# Nanobody variants against a Streptomyces DUF5666 domain-containing protein

The target is a DUF5666 domain-containing protein from Streptomyces sp. t39.

Target sequence: MAVVHLGHHQAPAVGTTIDRVHAGATVSATVTLRSIRPTHSGRAAGVVTALAGGKSTIVTFSADAYRRHARILTPGTRLIVRGQVTDIDRQRVLDVRAAVEVTV

Starting nanobody, numbered sequentially rather than by an antibody scheme: QVQLQESGGGLVQPGGSLRLSCAASGSTSSIYVMGWYRQAPGKQRELVAAIFSDGSTHYADSVKGRFTISRDNAKNTVYLQMNSLKPEDTAVYYCTAEDTSGGDRYWGQGTQVTVSS

The predicted pose of the binder on its target:
């Protein structure tokens, strides 16, 4: 798997970067979805940017989370995401478990 | 299937307070997030506050420090305490819930909040 560089502002509402949040922590953030792609076994991965910082962060979705949120996972959409910070191949990512649209 | 019933809206002066309630009934065990959106005339519905099944909360920047979302799990009821109300808070407030099983989203009918001198 290719490793993608992570951006800032993964911490809940306080503006802390994902690199400064320990793995295992659960956080929420207001983001813009920049890309989303299916990966394998119904899972997906994408890129988000924080509204304030513009830095990119990798997000992952389990098959169930992707299916639940498919209708709102359109590039350009402003979201509140909640998930667990994890490391994949030494890359810090946000494994999203819940998402809601900022506007409807 | 989930039904949501809002209450607590009304007319209030700037600086005043209101408490909105949203009672959920039906098949509520799979709900993973409940929240409030609001819609002012001519605008899209916007998120005001959300409360997740683990108890964590999120607020729009425009309401942080003034509004508090909470949940009474025994009653399946979510509350929005709105303090220091401003005219720009005038809107219809909608309760919403989302479940895990099919991505279904449920909406209440809305309750009007008007902040005016």
């Amino acid at each position: 798997m290719a490793v993608v560089h992570l951006g800032h502002h993964q911490a809940p509402a306080v503006g802390t970067t994902i690199d400064r949040v320990h793995a295992g922590a659960t956080v929420s953030a207001t983001v813009t979805l920049r890309s989303i792609r299916p990966t394998h076994s119904g899972r997906a991965a994408g890129v988000v940017t924080a509204l304030a910082g513009g830095k990119s962060t990798i997000v992952t979705f389990s098959a169930d989370a992707y299916r639940r949120h498919a209708r709102i996972l359109t590039p350009g959409t402003r979201l509140i995401v909640r998930g667990q910070v994890t490391d994949i191949d030494r890359q810090r990512v946000l494994d999203v478990r819940a998402a809601v649209e900022v506007t409807v | 299937q989930v039904q949501l019933q809002e209450s607590g809206g009304g007319l209030v002066q700037p600086g005043g307070s209101l408490r909105l309630s949203c009672a959920a009934s039906g098949s509520t065990s799979s709900i993973y997030v409940m929240g409030w959106y609001r819609q002012a005339p001519g605008k899209q519905r916007e998120l005001v506050a959300a409360i997740f099944s683990d108890g964590s909360t999120h607020y729009a920047d425009s309401v942080k420090g003034r509004f508090t979302i909470s949940r009474d799990n025994a009653k399946n009821t979510v509350y929005l305490q709105m303090n220091s109300l401003k005219p720009e808070d005038t809107a219809v407030y909608y309760c919403t819930a989302e479940d895990t099983s099919g991505g279904d989203r449920y909406w209440g009918q809305g309750t009007q909040v008007t902040v005016s001198s």

All structures and binding outcomes described here are computed predictions, and none comes from an assay.

## CDR2 and the middle of CDR3

The first variant is Ser56→Tyr, in CDR2, where the serine hydrogen-bonds to the target's Arg82. Predicted binding is much stronger, and this becomes the best design so far. The tyrosine packs against the target's Ser28 and Arg82 and hydrogen-bonds to Ser28, while the binder's His58 gives up its contacts with target residues Ser28, Ala29 and Thr30. A ring tipped with a hydroxyl probably suits these strands because it covers more surface than serine while still offering a polar partner.

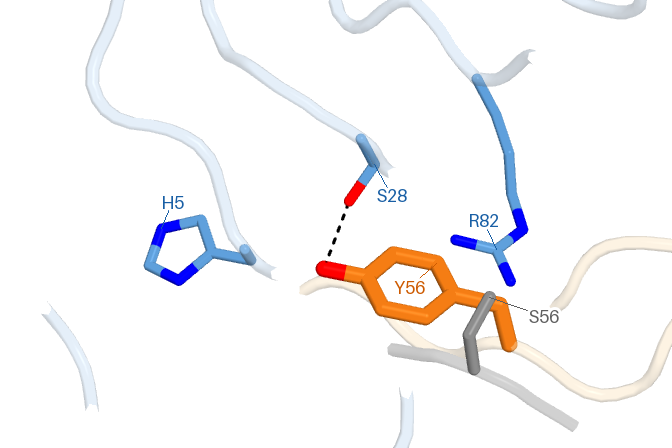
Ser56→Tyr beside target His5, Ser28 and Arg82, with the old side chain in gray, the new one in orange and target residues in blue. In every panel, a dashed line is a polar contact in that particular model; the discussion ignores those that don't recur across predictions.

Ser101→Phe replaces a CDR3 residue that has no steady contact with the target. Computed binding is essentially unchanged, and the serine stays. The phenylalanine only grazes the target's Arg67, so its ring apparently finds little surface to cover.

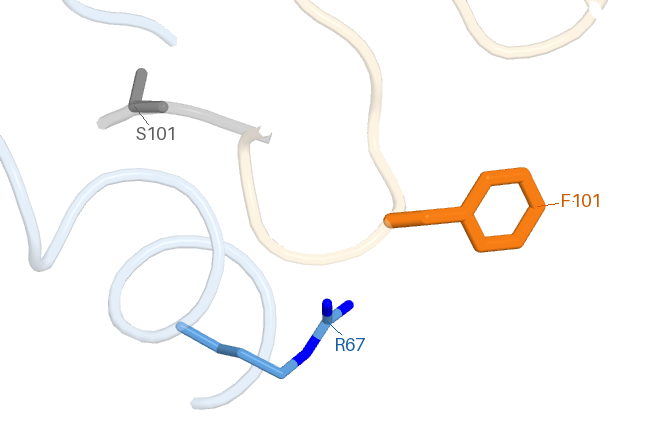
Ser101→Phe near target Arg67, with the earlier binder overlaid on the new pose.

Further along CDR3, Gly103→Gln adds a side chain where the glycine only brushes the target's Arg71. The change is computed to be neutral and is not kept. Glutamine makes the same marginal contact, and its amide gains no steady partner.

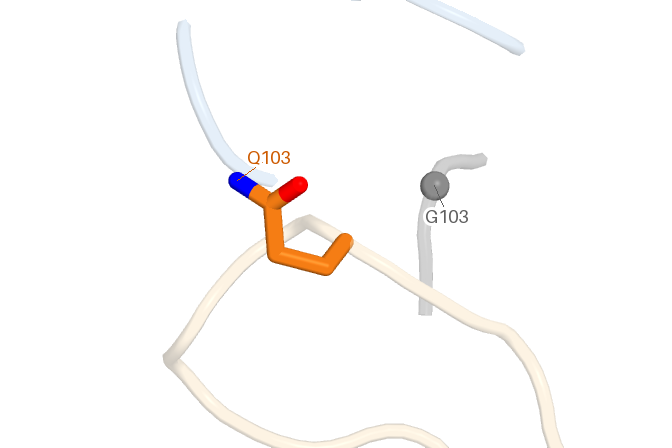
Gly103→Gln, with the earlier binder overlaid on the new pose and no target residue near enough to be drawn.

Asp54→Pro alters a CDR2 residue that forms a salt bridge with the target's Arg82. Computed binding goes down sharply, so the aspartate stays. Proline makes no steady contact, and the nanobody shifts. Its Phe52 moves from the target's Arg82 to Val100, its Val33 leaves Val100, and its Tyr56 no longer packs on the target's Ser28. A new contact between the binder's Arg45 and the target's Val104 does not compensate. The lost charge pair is a likely cause, though proline also restricts the backbone.

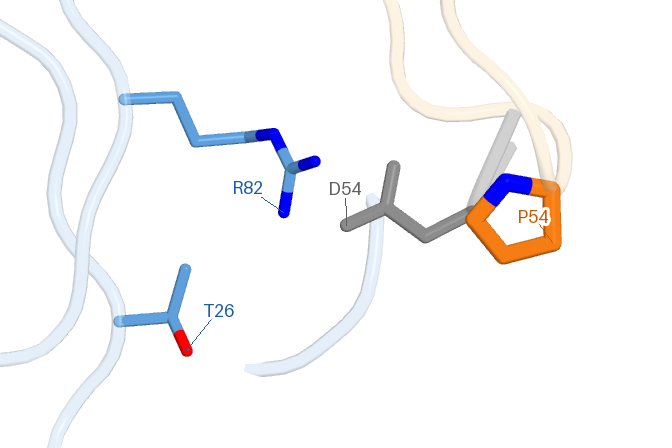
Asp54→Pro with target Thr26 and Arg82.

Asp54→Gln puts a longer, neutral polar side chain in place of the same partner of the target's Arg82. This is expected to hurt greatly and is set aside. Glutamine finds no steady contact, and the pose again moves: the binder's Phe52 leaves Arg82 and, along with Leu47, settles on the target's Val100. The binder's Tyr32 and Val33 lose their packing on target Ala98 and Val100, respectively. Since glutamine lacks proline's backbone constraint, the missing carboxylate is the simplest explanation for both results.

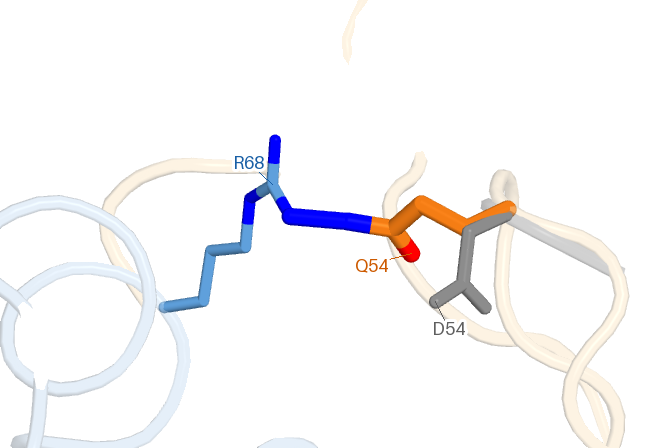
Asp54→Gln with target Arg68, the earlier binder overlaid on the new pose.

## The base of CDR3 and CDR1

Near the end of CDR3, Arg105→Gln removes a salt bridge to the target's Glu101. Predicted binding stays about the same, and the arginine is retained. Glutamine makes no steady contact, which suggests that this salt bridge contributes little. Exposed charge pairs often do, because water solvates the separated charges well.

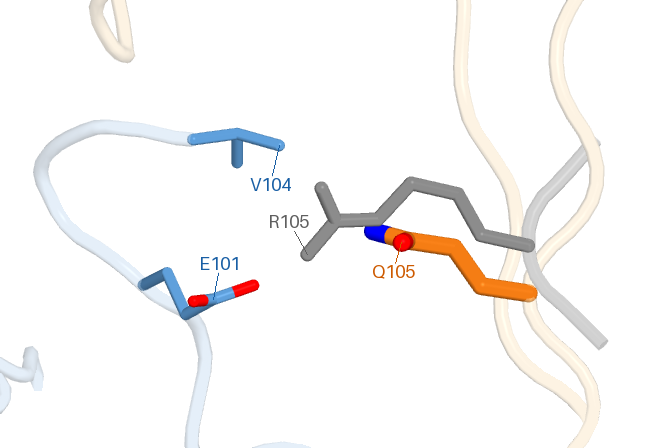
Arg105→Gln with target Glu101 and Val104.

Arg105→Trp exchanges the same partner of the target's Glu101 for a large aromatic residue. The change is computed to be unfavorable and is dropped. Tryptophan does pack against the target's Arg71 and Val104, but added contact brings no benefit here. Because glutamine loses the salt bridge without penalty, the cost more plausibly comes from fitting a bulky, rigid ring into this space.

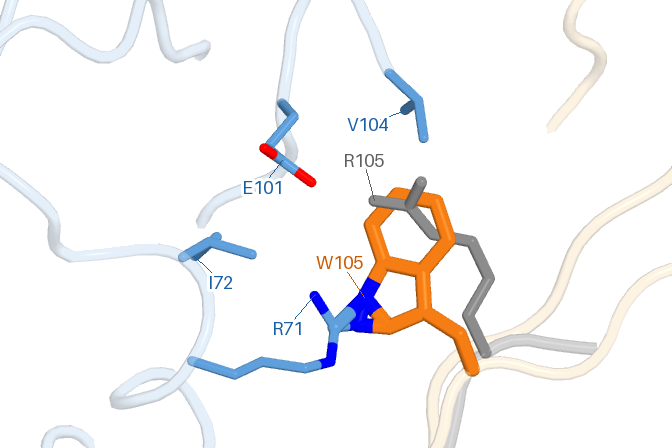
Arg105→Trp with target Arg71, Ile72, Glu101 and Val104.

Tyr32→Phe/Glu98→Lys changes CDR1 and CDR3 together. The tyrosine hydrogen-bonds to the target's His69 and packs on His69 and Ala98, while the glutamate only skims the target's Ala99 and Val100. Computed binding goes up, and both changes enter the best design so far. Phe32 gives up the hydrogen bond but keeps the packing and extends it to Arg68 in the target's helix. Lys98 hydrogen-bonds to the backbone of the target's Ala99. The ring may sit better without its hydroxyl, and lysine can donate a hydrogen bond to a backbone carbonyl as glutamate cannot. Neither change is tried alone, so the gain belongs to the pair.

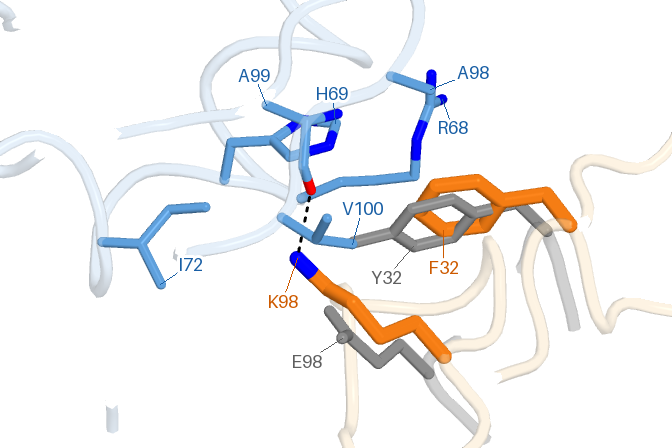
Tyr32→Phe/Glu98→Lys with target Arg68, His69, Ile72, Ala98, Ala99 and Val100.

## Loops facing the target's strands and helix

In CDR2, Tyr56→Met replaces the ring that packs on the target's Ser28 and Arg82. Predicted binding is much weaker, and the tyrosine stays. Methionine packs on target Gly7, Val27 and Arg82, and the binder's His58 recovers its original contacts with target Ser28, Ala29 and Thr30. That His58 arrangement also accompanies the serine at position 56, so it appears to be a poor substitute for tyrosine's contribution. A flexible hydrophobic chain seems unable to stand in for the flat ring and its hydroxyl.

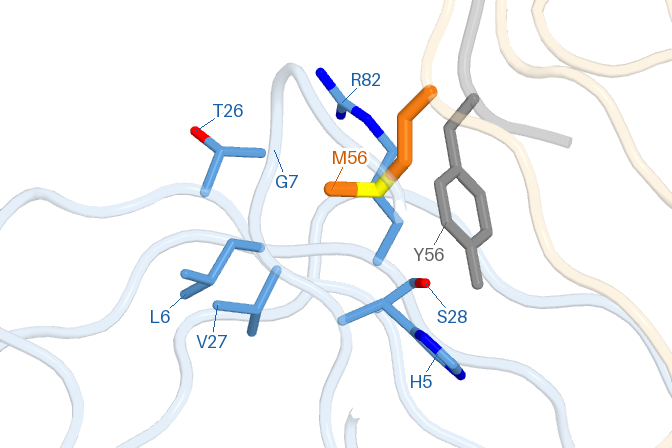
Tyr56→Met with target His5, Leu6, Gly7, Thr26, Val27, Ser28 and Arg82.

Gly103→Val returns to CDR3, where the glycine now lightly touches the target's Arg68 and Arg71. The change is expected to help and is carried into the best design so far. Valine itself has no steady target contact, but the neighboring Asp104 now packs on the target's Arg71, and the binder's Tyr56 regains its hydrogen bond to the target's Ser28. The effect is probably indirect. A β-branched residue may restrict the loop in a way that glycine and glutamine do not, although glutamine was tried in an earlier design.

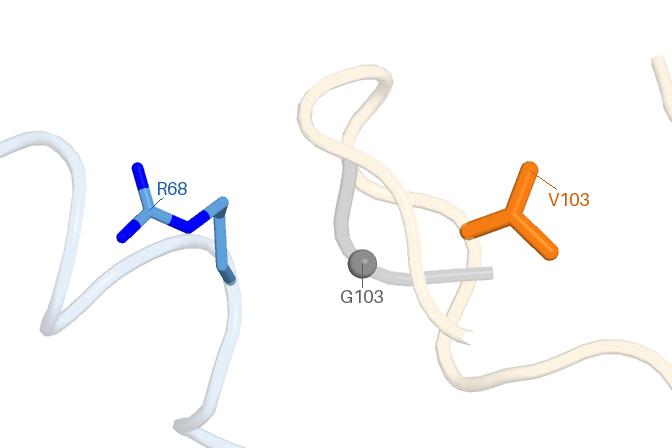
Gly103→Val near target Arg68.

Asp54→Thr places a short hydroxyl-bearing residue in CDR2. At this stage the aspartate packs on the target's Arg82, forms the salt bridge with it, and makes a backbone-mediated hydrogen bond with the target's His8. The variant is computed to be highly unfavorable and is not kept. No reliable binding arrangement emerges, so new contacts cannot be assigned. Similar size and hydrogen-bonding ability apparently do not replace the negative charge.

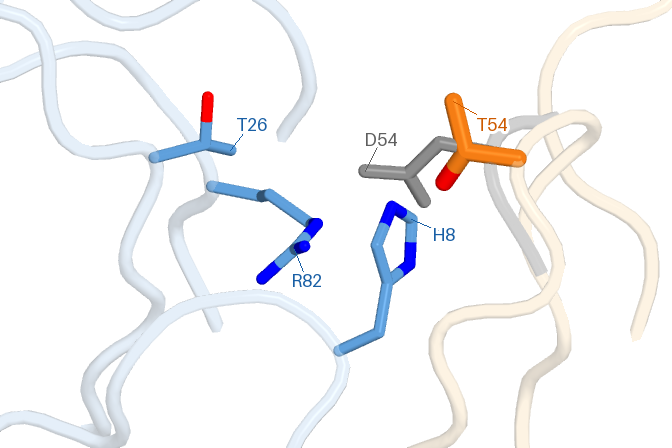
Asp54→Thr with target His8, Thr26 and Arg82, the variant overlaid on the earlier design's pose.

Val33→Ile/Gly55→Val enlarges a CDR1 residue that packs on the target's Val100 and a CDR2 residue that just reaches the target's His8. Computed binding falls steeply, and neither change is kept. Both new residues lack steady target contacts, the nanobody moves, and its Tyr56 loses the hydrogen bond to the target's Ser28. Isoleucine may crowd a close fit, or valine may distort a turn that relies on glycine's flexibility. The variant cannot separate these possibilities.

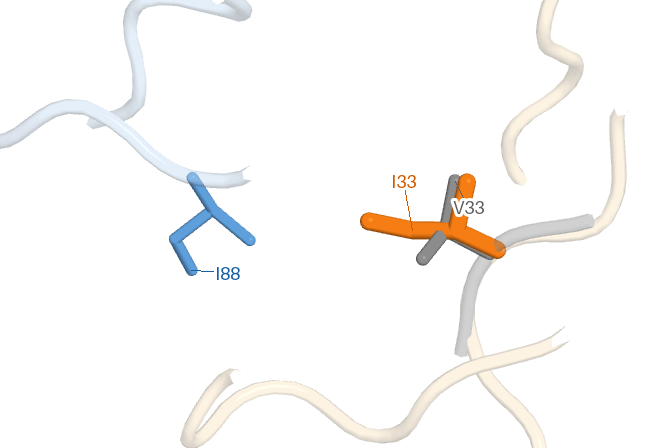
Val33→Ile with target Ile88, the earlier binder overlaid on the new pose.

Arg105→Gln is now made in the design carrying Phe32, Lys98 and Val103, where the arginine still pairs with the target's Glu101. There is no appreciable change in predicted binding, and the arginine remains. Glutamine again has no steady contact, and the hydrogen bond from the binder's Tyr56 to the target's Ser28 also disappears. The salt bridge thus looks dispensable in both backgrounds, and tyrosine's value probably rests more on its packing than on that hydrogen bond.

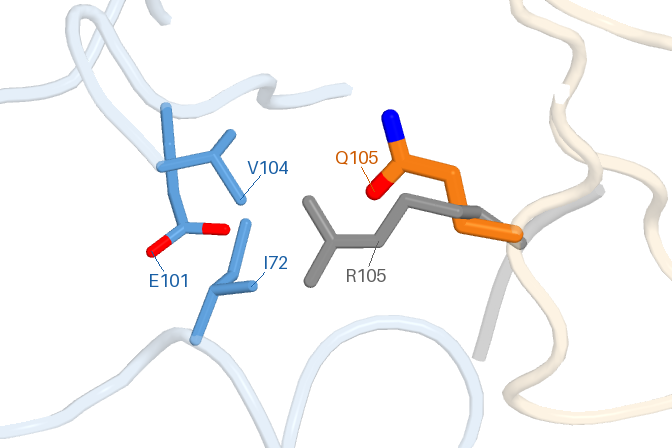
Arg105→Gln with target Ile72, Glu101 and Val104.

## CDR3 and CDR2 around the target's Arg68 and Arg82

Lys98→Ser/Thr100→Gln changes two CDR3 residues. The lysine hydrogen-bonds to the backbone of the target's Ala99, and the threonine packs on the target's Arg68 and makes a backbone-mediated hydrogen bond with Arg67. The pair is expected to hurt considerably and is discarded. Ser98 has no steady contact, and Gln100 keeps only the packing on Arg68. The binder's Asp104 and Tyr56 also lose, respectively, the packing on target Arg71 and the hydrogen bond to target Ser28. Serine is probably too short to reach Ala99, but either change could be responsible for the decline.

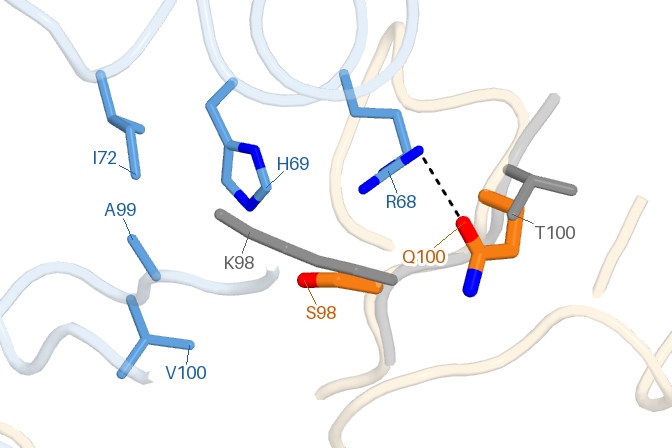
Lys98→Ser/Thr100→Gln with target Arg68, His69, Ile72, Ala99 and Val100.

Tyr56→Asn shortens the CDR2 residue that now packs on the target's His5, Ser28 and Arg82 and hydrogen-bonds to Ser28. Predicted binding is far weaker, so the tyrosine is retained. Asparagine packs only on Arg82, and the pose shifts. The binder's His58 gains a hydrogen bond to the target's Thr30, while its Thr100 loses the one to the target's Arg67. Taken with serine and methionine, this suggests that the site needs a broad ring, which neither polarity nor hydrophobicity alone replaces.

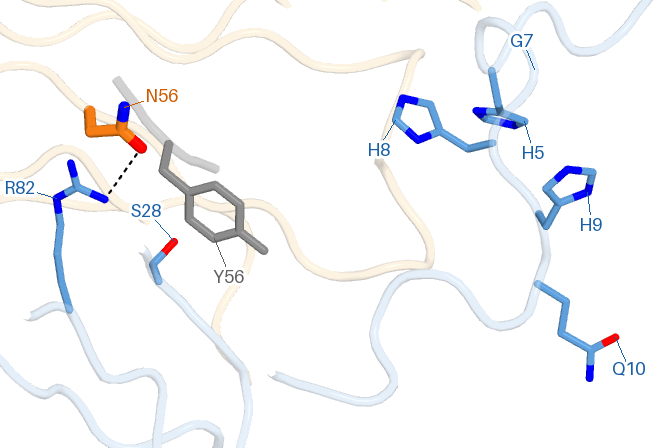
Tyr56→Asn with target His5, Gly7, His8, His9, Gln10, Ser28 and Arg82.

Asp54→Gly removes the side chain from the CDR2 residue that engages the target's Arg82 and His8. Computed binding goes down markedly, and the change is rejected. The variant has no dependable modelled pose. Glycine is too small to crowd the site, which strengthens the inference that losing the carboxylate is what the substitutions here have in common.

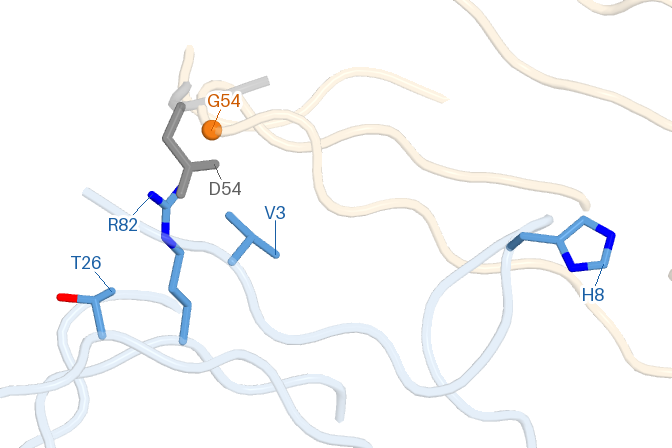
Asp54→Gly with target Val3, His8, Thr26 and Arg82.

In CDR3, Asp99→Glu/Thr100→Ile lengthens an acidic residue that grazes the target's Arg68 and replaces the threonine that contacts the target's Arg67 and Arg68. This combination is computed to be strongly unfavorable and is not carried forward. Its placement on the target is too uncertain for contacts to explain the result. Both variants that replace Thr100 fare poorly, but each carries another change, so the threonine's importance remains unresolved.

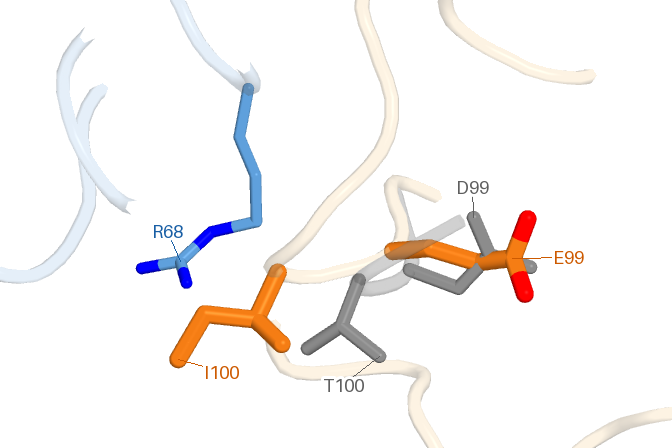
Asp99→Glu/Thr100→Ile with target Arg68, the variant overlaid on the earlier design's pose.

Asp54→Thr/Gly102→Glu removes the CDR2 salt bridge to the target's Arg82 and adds an acid in CDR3, where the glycine has only a fleeting contact with the target's Arg67. Predicted binding is much weaker, and both original residues stay. Again no trustworthy pose is found. Asp54→Thr alone has the same effect, so the variant shows only that Glu102 does not rescue it.

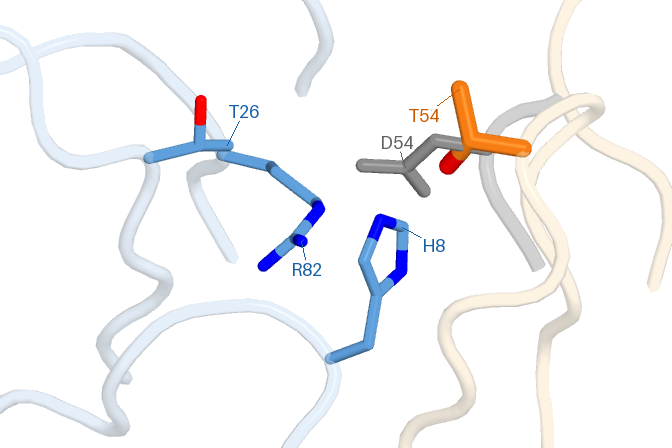
Asp54→Thr with target His8, Thr26 and Arg82, the variant overlaid on the earlier design's pose.

## The interface as a whole

The best design overall carries Tyr32→Phe/Ser56→Tyr/Glu98→Lys/Gly103→Val. Its predicted binding is much stronger than that of the starting nanobody, and its interface is modelled with confidence.

Its sequence is: QVQLQESGGGLVQPGGSLRLSCAASGSTSSIFVMGWYRQAPGKQRELVAAIFSDGYTHYADSVKGRFTISRDNAKNTVYLQMNSLKPEDTAVYYCTAKDTSGVDRYWGQGTQVTVSS

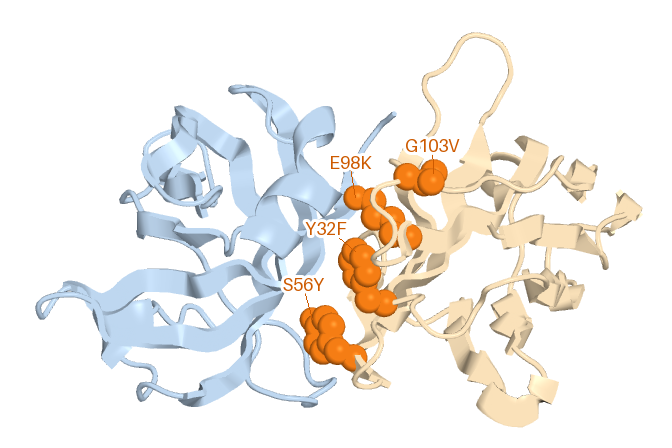
The final complex, with the target in pale blue, the binder in pale orange and side chains that differ from the start as orange spheres.

The predictions most clearly favor a CDR2 built around the target's Arg82. The binder's Asp54 supplies a negative charge, Phe52 packs alongside, and Tyr56 spreads its ring across target His5, Ser28 and Arg82. Aspartate at 54 and tyrosine at 56 each outperform every alternative tried.

At the target's helix and the nearby strand, the predictions favor the binder's Phe32 and Lys98 as a pair, with a ring against target Arg68, His69 and Ala98 and a long hydrogen-bond donor reaching the backbone of Ala99. They also favor valine at binder position 103, probably for its effect on loop shape. Binder residues Val33, Gly55, Asp99 and Thr100 are best retained, although the evidence comes only from paired changes. The framework residues Tyr37, Gln44, Arg45, Leu47 and Trp107 hold the target's C-terminal stretch, Glu101 to Val104, through packing and backbone hydrogen bonds. They are never varied, so their preferences are unknown.

Binder position 101 tolerates phenylalanine and position 105 tolerates glutamine, with no predicted gain. The changes to avoid, by these predictions, are a neutral residue at 54, a small or flexible replacement for the ring at 56, tryptophan at 105, and added bulk at 33 and 55 together.